Scientist: The target is a Staphylococcus protein with an AraC/XylS-type helix-turn-helix domain. Where does our antibody Fv sit on it?

Colleague: Across several helices and their neighboring loops, including one near the N-terminus. All structures and outcomes here are computed predictions, not measurements.

Scientist: The target sequence is: MCDIHLGGYNNNYSNVTNPLIVNVLNYINENYKRQLTVSKIAEHFFVNASYLSRLFSETLNIPLLKYIRKIKMYNIASDIVTLGFDQDIWKDYGFKSYESYLKNFKKTFDMTPSEFLKNHLSNNMRK

The starting heavy and light chains, each numbered sequentially, are: VH: QVQLVQSGAEVKKPGSSVKVSCKASGGTFSNYELSWVRQAPGQGLEWMGGINLINGTTNYAQKFQGRVTITADESTSTAYMELSSLRSEDTAVYYCARLINNIFIFKLDVWGKGTTVTVSS VL: QSVLTQPPSVSAAPGQKVTISCSGSSSFLALFGASWYQQLPGTAPKLLIYDDNKRPSGIPDRFSGSKSGTSATLGITGLQTGDEADYYCGTYDGFGTTIWVFGGGTKLTVL

The two are predicted to dock like this:
């Protein structure tokens, strides 16, 4: 079983009852280090990609692609703070380039990975 | 719609322990986390810890690690928070609250009315 | 000790607008969003806003929320004397030993 690494906090799906959406969430949780696209997920579950995107957004109030980005970025951030800064970590998460990784990281956290680690260490020292 | 019903006020001496209960009524006792939040007189809200009702996992704020124990009893739909080695600074209102984690959407959407704990000699 | 900073107090007359800021070094506001809680005198907190700008059922639209980077803002328009309360922001802290954190709180006085 692959946890969504939220600092020891399980991301449960307690309010989600649609069986397709539950299976999609589990699939993403097990495969977020791969290059996932809406089309690939839709193909895996034998459904139309536009239908899947709409159903996911209606069920979870977040676009499917944005959800995938958030899962990847959270787990990268968790690895940075637990294992230390790694210039090549983006390769382990299926990004095609460092520039794409950096763009997505900044979009998610509004800072660079090194700034993120620095802020995390400073916050832990105050706690 | 679930309601969180807390146990009554407590007066305690320094060095003792207190155990506050939080009963879920009118809804399920599953598929969410119960958090404990305290508020000292004139002060702000302070998260203490919580328990995931799906798998029983607990997490505690570092400040309370070693002094707080959070448990749940599914058969009575009741969660408990026990705080040991009480000091006068632990005088506060203790709230239980439901923490919803719905896919990166975190909220404390249902609150108990609070339990006043007074620590005095 | 809170990583989320709020002004200690704000005030305005009935009918006016106020904003309450919530800012800090926490990078997780962008990922996990902010929520806002109203605490009327002598009562438990109540959820006003979650996921930066969403209102639970029963919260009037004169309460609004927004977020920019590491700063979140609660807006209240058409102020009423019944809005006089303490207001708290909160978010998931992630990666620290604390899972949830609150701002220090803001006392709103309606004069």
């Amino acid at each position: 079983m692959c946890d969504i690494h939220l600092g020891g906090y399980n991301n449960n799906y307690s309010n989600v009852t649609n069986p397709l959406i539950v299976n999609v969430l589990n699939y993403i949780n097990e495969n977020y280090k791969r290059q996932l696209t809406v089309s690939k997920i839709a193909e895996h579950f034998f459904v139309n990609a536009s239908y899947l995107s709409r159903l996911f957004s209606e069920t979870l109030n977040i676009p499917l692609l944005k959800y995938i980005r958030k899962i990847k970025m959270y787990n990268i951030a968790s690895d940075i703070v637990t294992l230390g800064f790694d210039q090549d970590i983006w390769k382990d998460y299926g990004f095609k380039s460092y520039e794409s990784y950096l763009k997505n990281f900044k979009k998610t956290f509004d800072m660079t990975p090194s700034e993120f680690l620095k802020n995390h260490l400073s916050n832990n020292m105050r706690k | 719609q679930v309601q969180l019903v807390q146990s009554g006020a407590e007066v305690k001496k320094p060095g003792s322990s207190v155990k506050v209960s939080c009963k879920a009524s009118g809804g399920t006792f599953s598929n969410y986390e119960l958090s404990w939040v305290r508020q000292a007189p004139g002060q702000g809200l302070e998260w203490m810890g919580g328990i995931n009702l799906i798998n029983g996992t607990t997490n505690y704020a570092q400040k309370f690690q070693g002094r707080v124990t959070i448990t749940a009893d599914e058969s009575t739909s009741t969660a408990y928070m026990e705080l040991s080695s009480l000091r006068s600074e632990d005088t506060a209102v203790y709230y239980c609250a439901r923490l919803i984690n719905n896919i990166f959407i975190f909220k404390l959407d249902v609150w108990g009315k609070g339990t006043t704990v007074t620590v005095s000699s | 000790q809170s990583v989320l900073t709020q002004p200690p107090s704000v005030s305005a007359a009935p009918g006016q607008k106020v904003t309450i800021s919530c800012s800090g070094s926490s990078s997780f506001l962008a990922l996990f969003g902010a929520s806002w809680y109203q605490q009327l005198p002598g009562t438990a907190p109540k959820l006003l806003i979650y996921d930066d700008n969403k209102r639970p059922s029963g919260i009037p639209d004169r309460f609004s929320g927004s977020k920019s980077g590491t700063s979140a803002t609660l807006g209240i328009t058409g102020l009423q004397t019944g809005d006089e309360a303490d207001y708290y922001c909160g978010t998931y802290d992630g990666f620290g030993t604390t899972i949830w954190v609150f701002g220090g709180g803001t006392k709103l006085t309606v004069l």

What does the first trial, light Thr97→Lys, do?

Colleague: Predicted binding is unchanged. Neither side chain at this CDR-L3 position keeps steady contact with the target, so the starting design remains the running best.

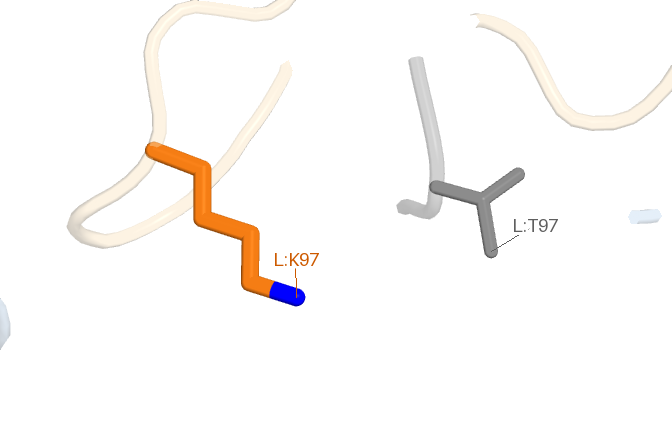
Light Thr97→Lys, with the old binder laid onto the new pose, the old side chain gray and the new orange; target residues, blue in close-ups, are too distant to appear. Here and below, any dashes link polar atoms that lie close in one sampled model; the text counts only contacts that most of the models share.

Scientist: What about heavy Asn102→Leu/Phe104→Glu with light Phe32→Tyr/Phe95→His?

Colleague: The calculation strongly disfavors it. The variant has no reliable pose, so only the old contacts can guide us. Heavy Asn102 grazes target Leu60, and the phenylalanines cover target Tyr67, Ile71, Tyr74 and Val81, among others. Adding charge and polarity there plausibly hurts, but no single substitution can be blamed.

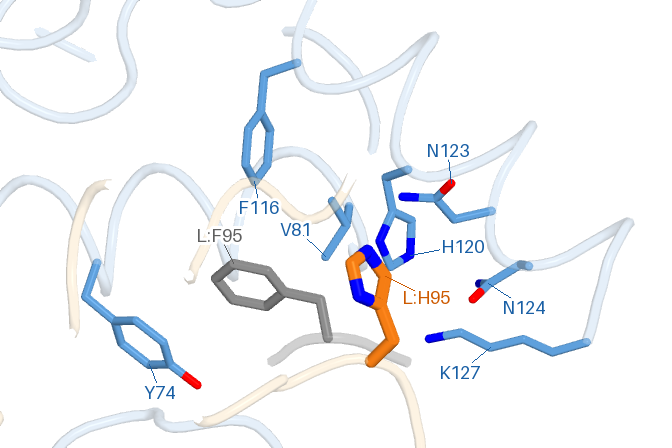
Light Phe95→His, laid onto the earlier pose, near target Tyr74, Val81, Phe116 and His120.

Scientist: And light Phe95→Tyr alone?

Colleague: It is less likely to bind, by the model, and is dropped. Phe95, in CDR-L3, rests against target Ser78, Val81 and His120. Tyrosine's added hydroxyl may suit that surface poorly, though its pose is too uncertain to tell.

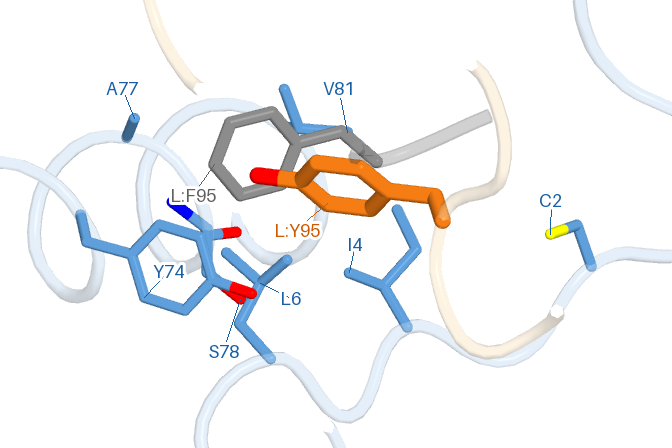
Light Phe95→Tyr near target Leu6, Tyr74, Ala77, Ser78 and Val81.

Scientist: How does heavy Asn102→Gln/Ile103→Phe fare in CDR-H3?

Colleague: Predicted binding is improved, making this the running best. The pose shifts, and the longer Gln102 hydrogen-bonds to target Asn15 and the Asn12 backbone, where asparagine only brushed Leu60. Phe103 keeps isoleucine's contacts with target Tyr13, Leu60 and Tyr67 and adds Val16 and Leu25. An amide suits the polar loop and a ring the hydrophobic patch, though this trial cannot divide the credit.

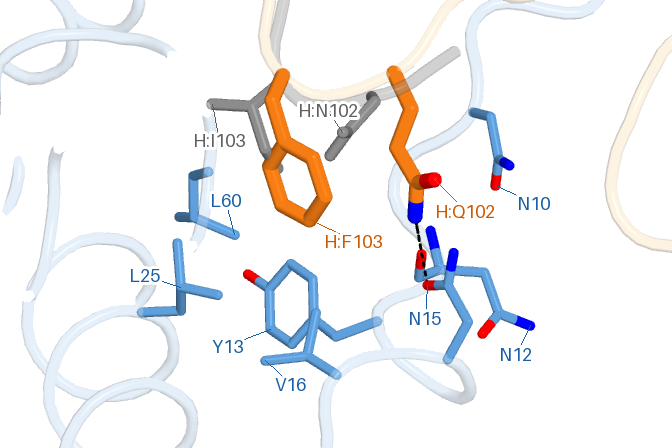
Heavy Asn102→Gln/Ile103→Phe with target Asn12, Asn15, Val16, Leu25 and Leu60.

Scientist: Next comes heavy Glu33→Gly/Phe106→Val with light Gly94→Ile/Phe95→Gln.

Colleague: That set is disfavored by the calculation and isn't kept. Heavy position 33 makes little contact either way, and heavy Val106 lacks phenylalanine's packing on target Tyr9. Light Ile94 reaches target Phe116, but light Gln95 leaves Leu6, Tyr74 and Ser78 for Asn123. As the pose moves, heavy Asn101 also loses backbone hydrogen bonds with the target's N-terminal loop. Several of these losses could contribute.

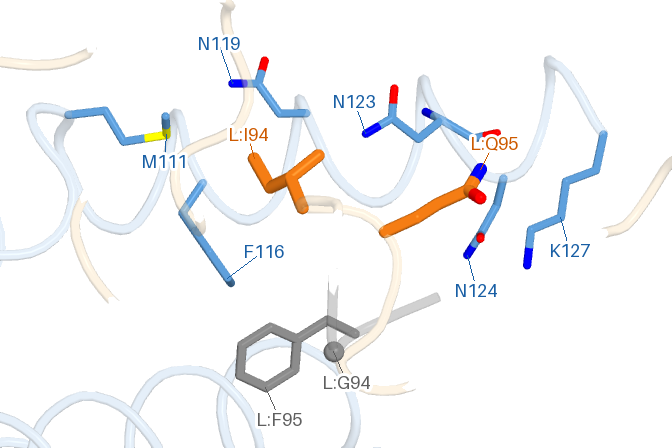
Light Gly94→Ile/Phe95→Gln near target Phe116 and Asn123, with the old binder laid onto the new pose.

Scientist: What happens with light Tyr92→Trp?

Colleague: The model finds it about as likely to bind, so tyrosine stays. Both rings lie against target Tyr9 from CDR-L3. Tryptophan gives up a hydrogen bond to that residue's backbone, with no evident net cost.

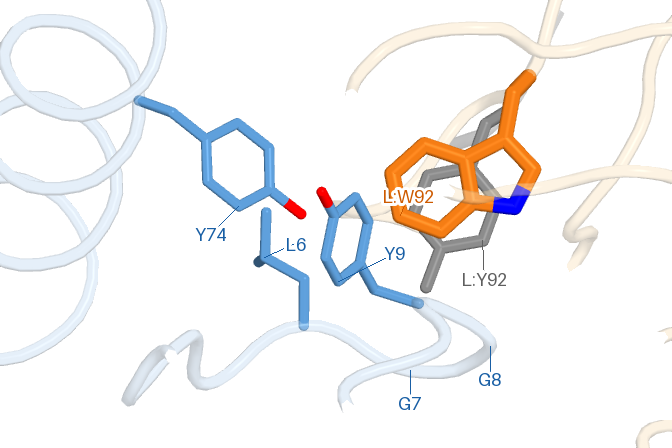
Light Tyr92→Trp beside target Gly8, Tyr9 and Tyr74.

Scientist: And heavy Phe106→Val with light Ala30→Lys/Asp93→Glu/Thr97→Lys?

Colleague: The calculation favors it, and all four substitutions enter the running best. In CDR-L1, Ala30 touches target Phe109, whereas Lys30 forms a salt bridge with Asp110 and a hydrogen bond to the Lys107 backbone. Heavy Val106 again lets go of target Tyr9, and light positions 93 and 97 have no steady contact before or after. The charge pairing is an appealing explanation, but it isn't isolated, and the pose shifts too.

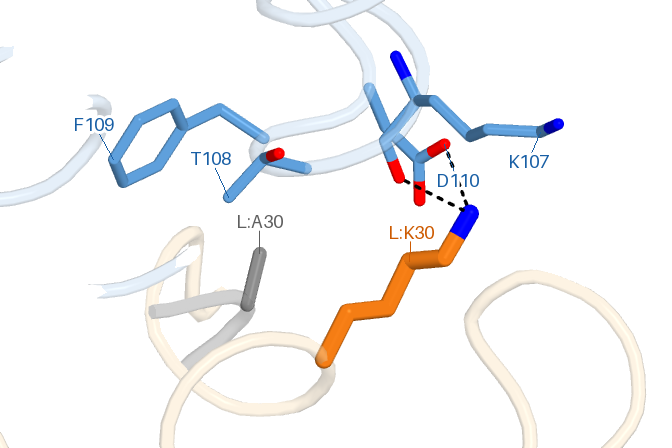
Light Ala30→Lys with target Lys107, Thr108, Phe109 and Asp110.

Scientist: What does light Tyr92→Gln do in that design?

Colleague: Predicted binding is improved, and Gln92 is carried forward. The contacts don't explain why. In this pose neither tyrosine nor glutamine steadily touches the target, and light Phe32 even loses its packing on target Tyr9 and Tyr74.

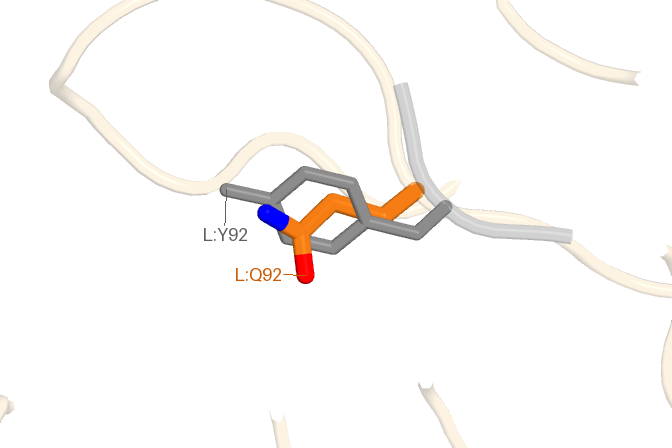
Light Tyr92→Gln, with no target residue close enough to draw.

Scientist: How about heavy Gln102→Met/Phe104→Tyr/Ile105→Tyr with light Lys54→Thr?

Colleague: It is far less likely to bind, by the model, so the running best stands. Heavy Met102 trades the hydrogen bonds with target Asn12 and Asn15 for contact with Tyr13. In the shifted pose, heavy Tyr104 bonds to the target's Leu60 backbone, abandoning Tyr9, Lys70, Ile71 and Tyr74, which phenylalanine covers. Heavy position 105 and light position 54 both release target Asn61. The disruption of CDR-H3 probably matters, though the causes are entangled.

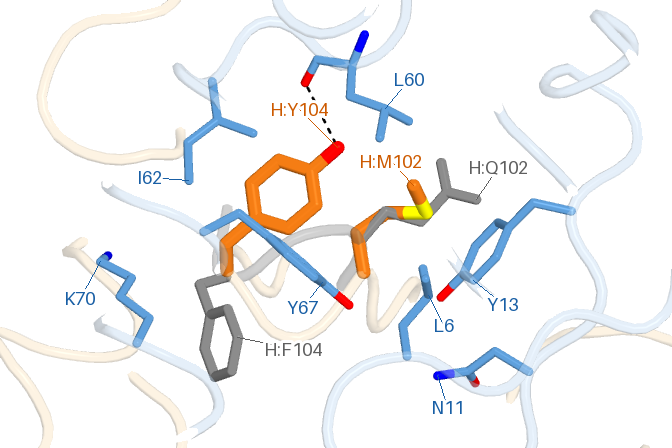
Heavy Gln102→Met/Phe104→Tyr with target Tyr13, Leu60, Ile62 and Tyr67.

Scientist: What if we take heavy Phe103→Ile on its own?

Colleague: Predicted binding is reduced, so phenylalanine stays. Isoleucine still reaches target Leu25, Leu60 and Tyr67 and picks up Tyr13 and Ile62. However, it loses the packing on Asn11 and Val16, and its backbone no longer bonds to Tyr9 and Asn11. The ring seems to fill the patch while positioning CDR-H3 against the target loop.

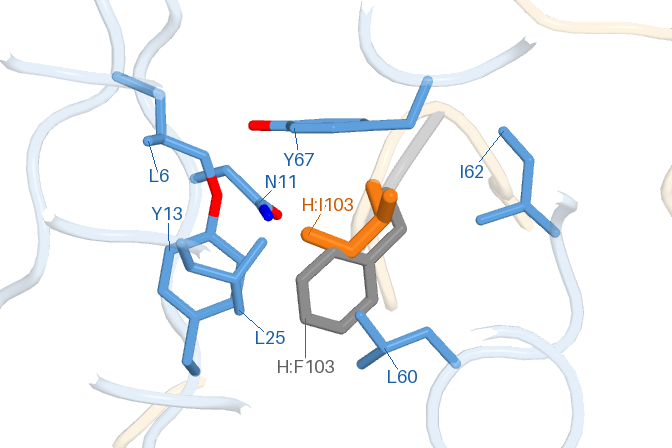
Heavy Phe103→Ile among target Asn11, Tyr13, Leu25, Leu60 and Tyr67.

Scientist: And heavy Ile105→Arg?

Colleague: This variant is more likely to bind, by the model, and becomes the running best. Isoleucine simply leans on target Asn61, while arginine hydrogen-bonds to the backbone of Leu60 and Asn61. A long hydrogen-bond donor suits exposed carbonyls, which may account for the gain. Light Lys54 loses its hold on target Asn61, but light Phe32 regains Tyr74.

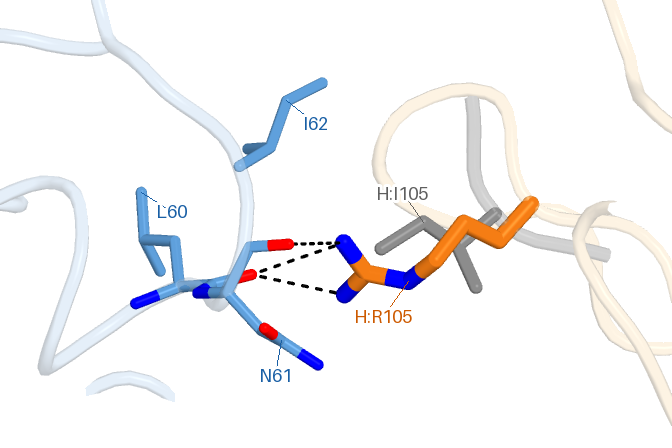
Heavy Ile105→Arg beside target Leu60, Asn61 and Ile62.

Scientist: What comes of heavy Ile54→Leu with light Phe28→Ile/Leu31→Met/Phe95→Leu?

Colleague: Predicted binding is sharply reduced, and none is kept. Heavy position 54, in CDR-H2, moves from target Asn12 to His5. Light position 28 remains marginal, light Met31 preserves leucine's contacts, and light Leu95 loses target Val81. Shape may matter even among hydrophobic residues, but these modest contact changes don't fully explain so large a drop.

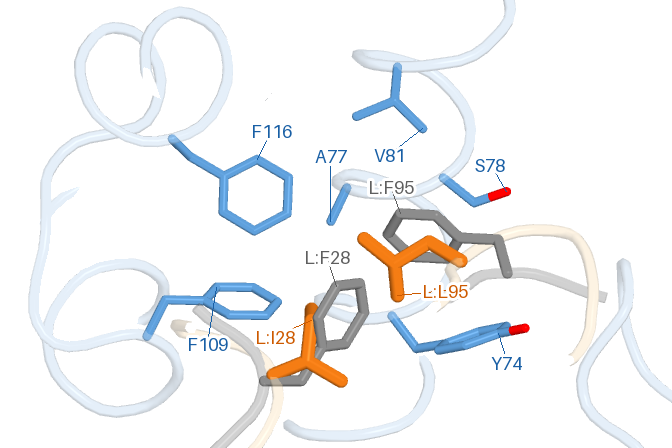
Light Phe28→Ile/Phe95→Leu near target Tyr74, Val81, Phe109 and Phe116.

Scientist: And heavy Phe104→Trp with light Ser27→Leu/Phe28→Tyr/Phe32→Tyr?

Colleague: The calculation heavily disfavors them, leaving the running best as it is. Heavy Trp104 stays on target Tyr67, Lys70, Ile71 and Tyr74 but loses both packing and a backbone hydrogen bond with Tyr9. Light Leu27 swaps target Met111 for Phe109, light Tyr28 makes no steady contact, and light Tyr32 keeps Tyr74. The pose shifts, and other heavy-chain contacts with target Tyr9 and Asn12 disappear. The bulkier ring may pry that loop away, though it isn't tested alone.

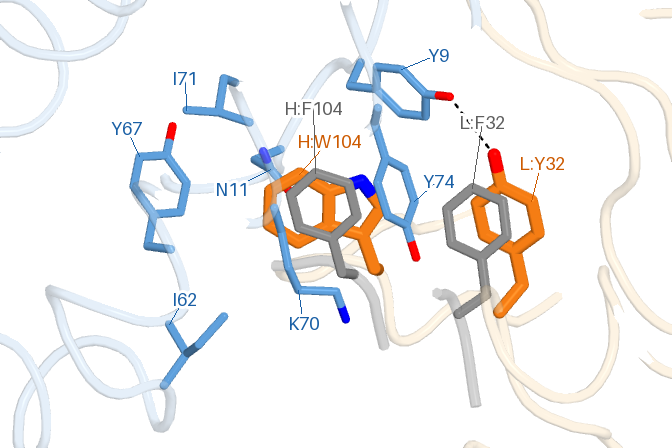
Heavy Phe104→Trp and light Phe32→Tyr with target Tyr9, Tyr67, Ile71 and Tyr74.

Scientist: What about heavy Phe103→Leu with light Lys30→Glu/Lys54→Ser/Phe95→Leu?

Colleague: Predicted binding is reduced, so these are set aside. Heavy Leu103 no longer reaches target Val16 or Leu25, and heavy Gln102 loses its hydrogen bonds as the pose moves. Light Glu30 forfeits the salt bridge and may repel target Asp110. Light Ser54 gives up only a faint touch on target Asn61, and light Leu95 loses Ser78. The smaller side chain and reversed charge are both plausible causes.

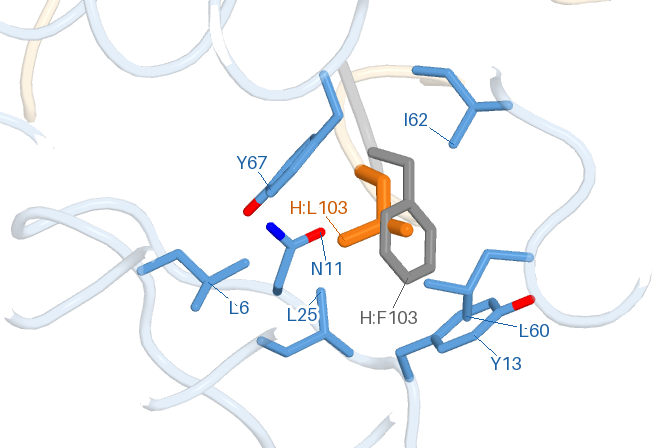
Heavy Phe103→Leu among target Asn11, Leu25, Leu60 and Tyr67.

Scientist: Which design is best overall?

Colleague: The one carrying heavy Asn102→Gln/Ile103→Phe/Ile105→Arg/Phe106→Val and light Ala30→Lys/Tyr92→Gln/Asp93→Glu/Thr97→Lys. By the model, it is far more likely to bind than the start, and its interface is confidently predicted.

Its sequence is: VH: QVQLVQSGAEVKKPGSSVKVSCKASGGTFSNYELSWVRQAPGQGLEWMGGINLINGTTNYAQKFQGRVTITADESTSTAYMELSSLRSEDTAVYYCARLINQFFRVKLDVWGKGTTVTVSS VL: QSVLTQPPSVSAAPGQKVTISCSGSSSFLKLFGASWYQQLPGTAPKLLIYDDNKRPSGIPDRFSGSKSGTSATLGITGLQTGDEADYYCGTQEGFGKTIWVFGGGTKLTVL

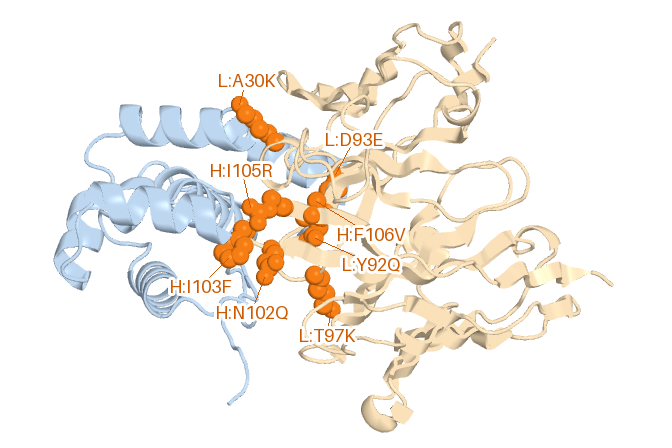
The whole final complex, with the target pale blue, the binder pale orange and side chains that differ from the start as orange spheres.

Scientist: So what does this target want from a binder?

Colleague: The predictions favor a CDR-H3 with an aromatic center and polar flanks. Heavy Phe103 covers target Val16, Leu25 and Leu60, and heavy Phe104 lies along Tyr67, Ile71 and Tyr74, while both bond to the N-terminal loop through their backbones. Beside them, heavy Gln102 offers an amide to target Asn12 and Asn15, and heavy Arg105 donates hydrogen bonds to the Leu60 and Asn61 backbone. On the light chain, the favored design has a positive charge at position 30 facing target Asp110, with hydrophobic Leu31, Phe32 and Phe95 around target Tyr74. Light Gln92 is also favored, for unclear reasons.

Single substitutions argue against isoleucine at heavy 103 or 105 and tyrosine at light 95. The calculation also disfavors every variant that replaces heavy Phe104, gives light 95 another side chain or makes light 30 acidic, though those warnings rest on combined substitutions and are less certain.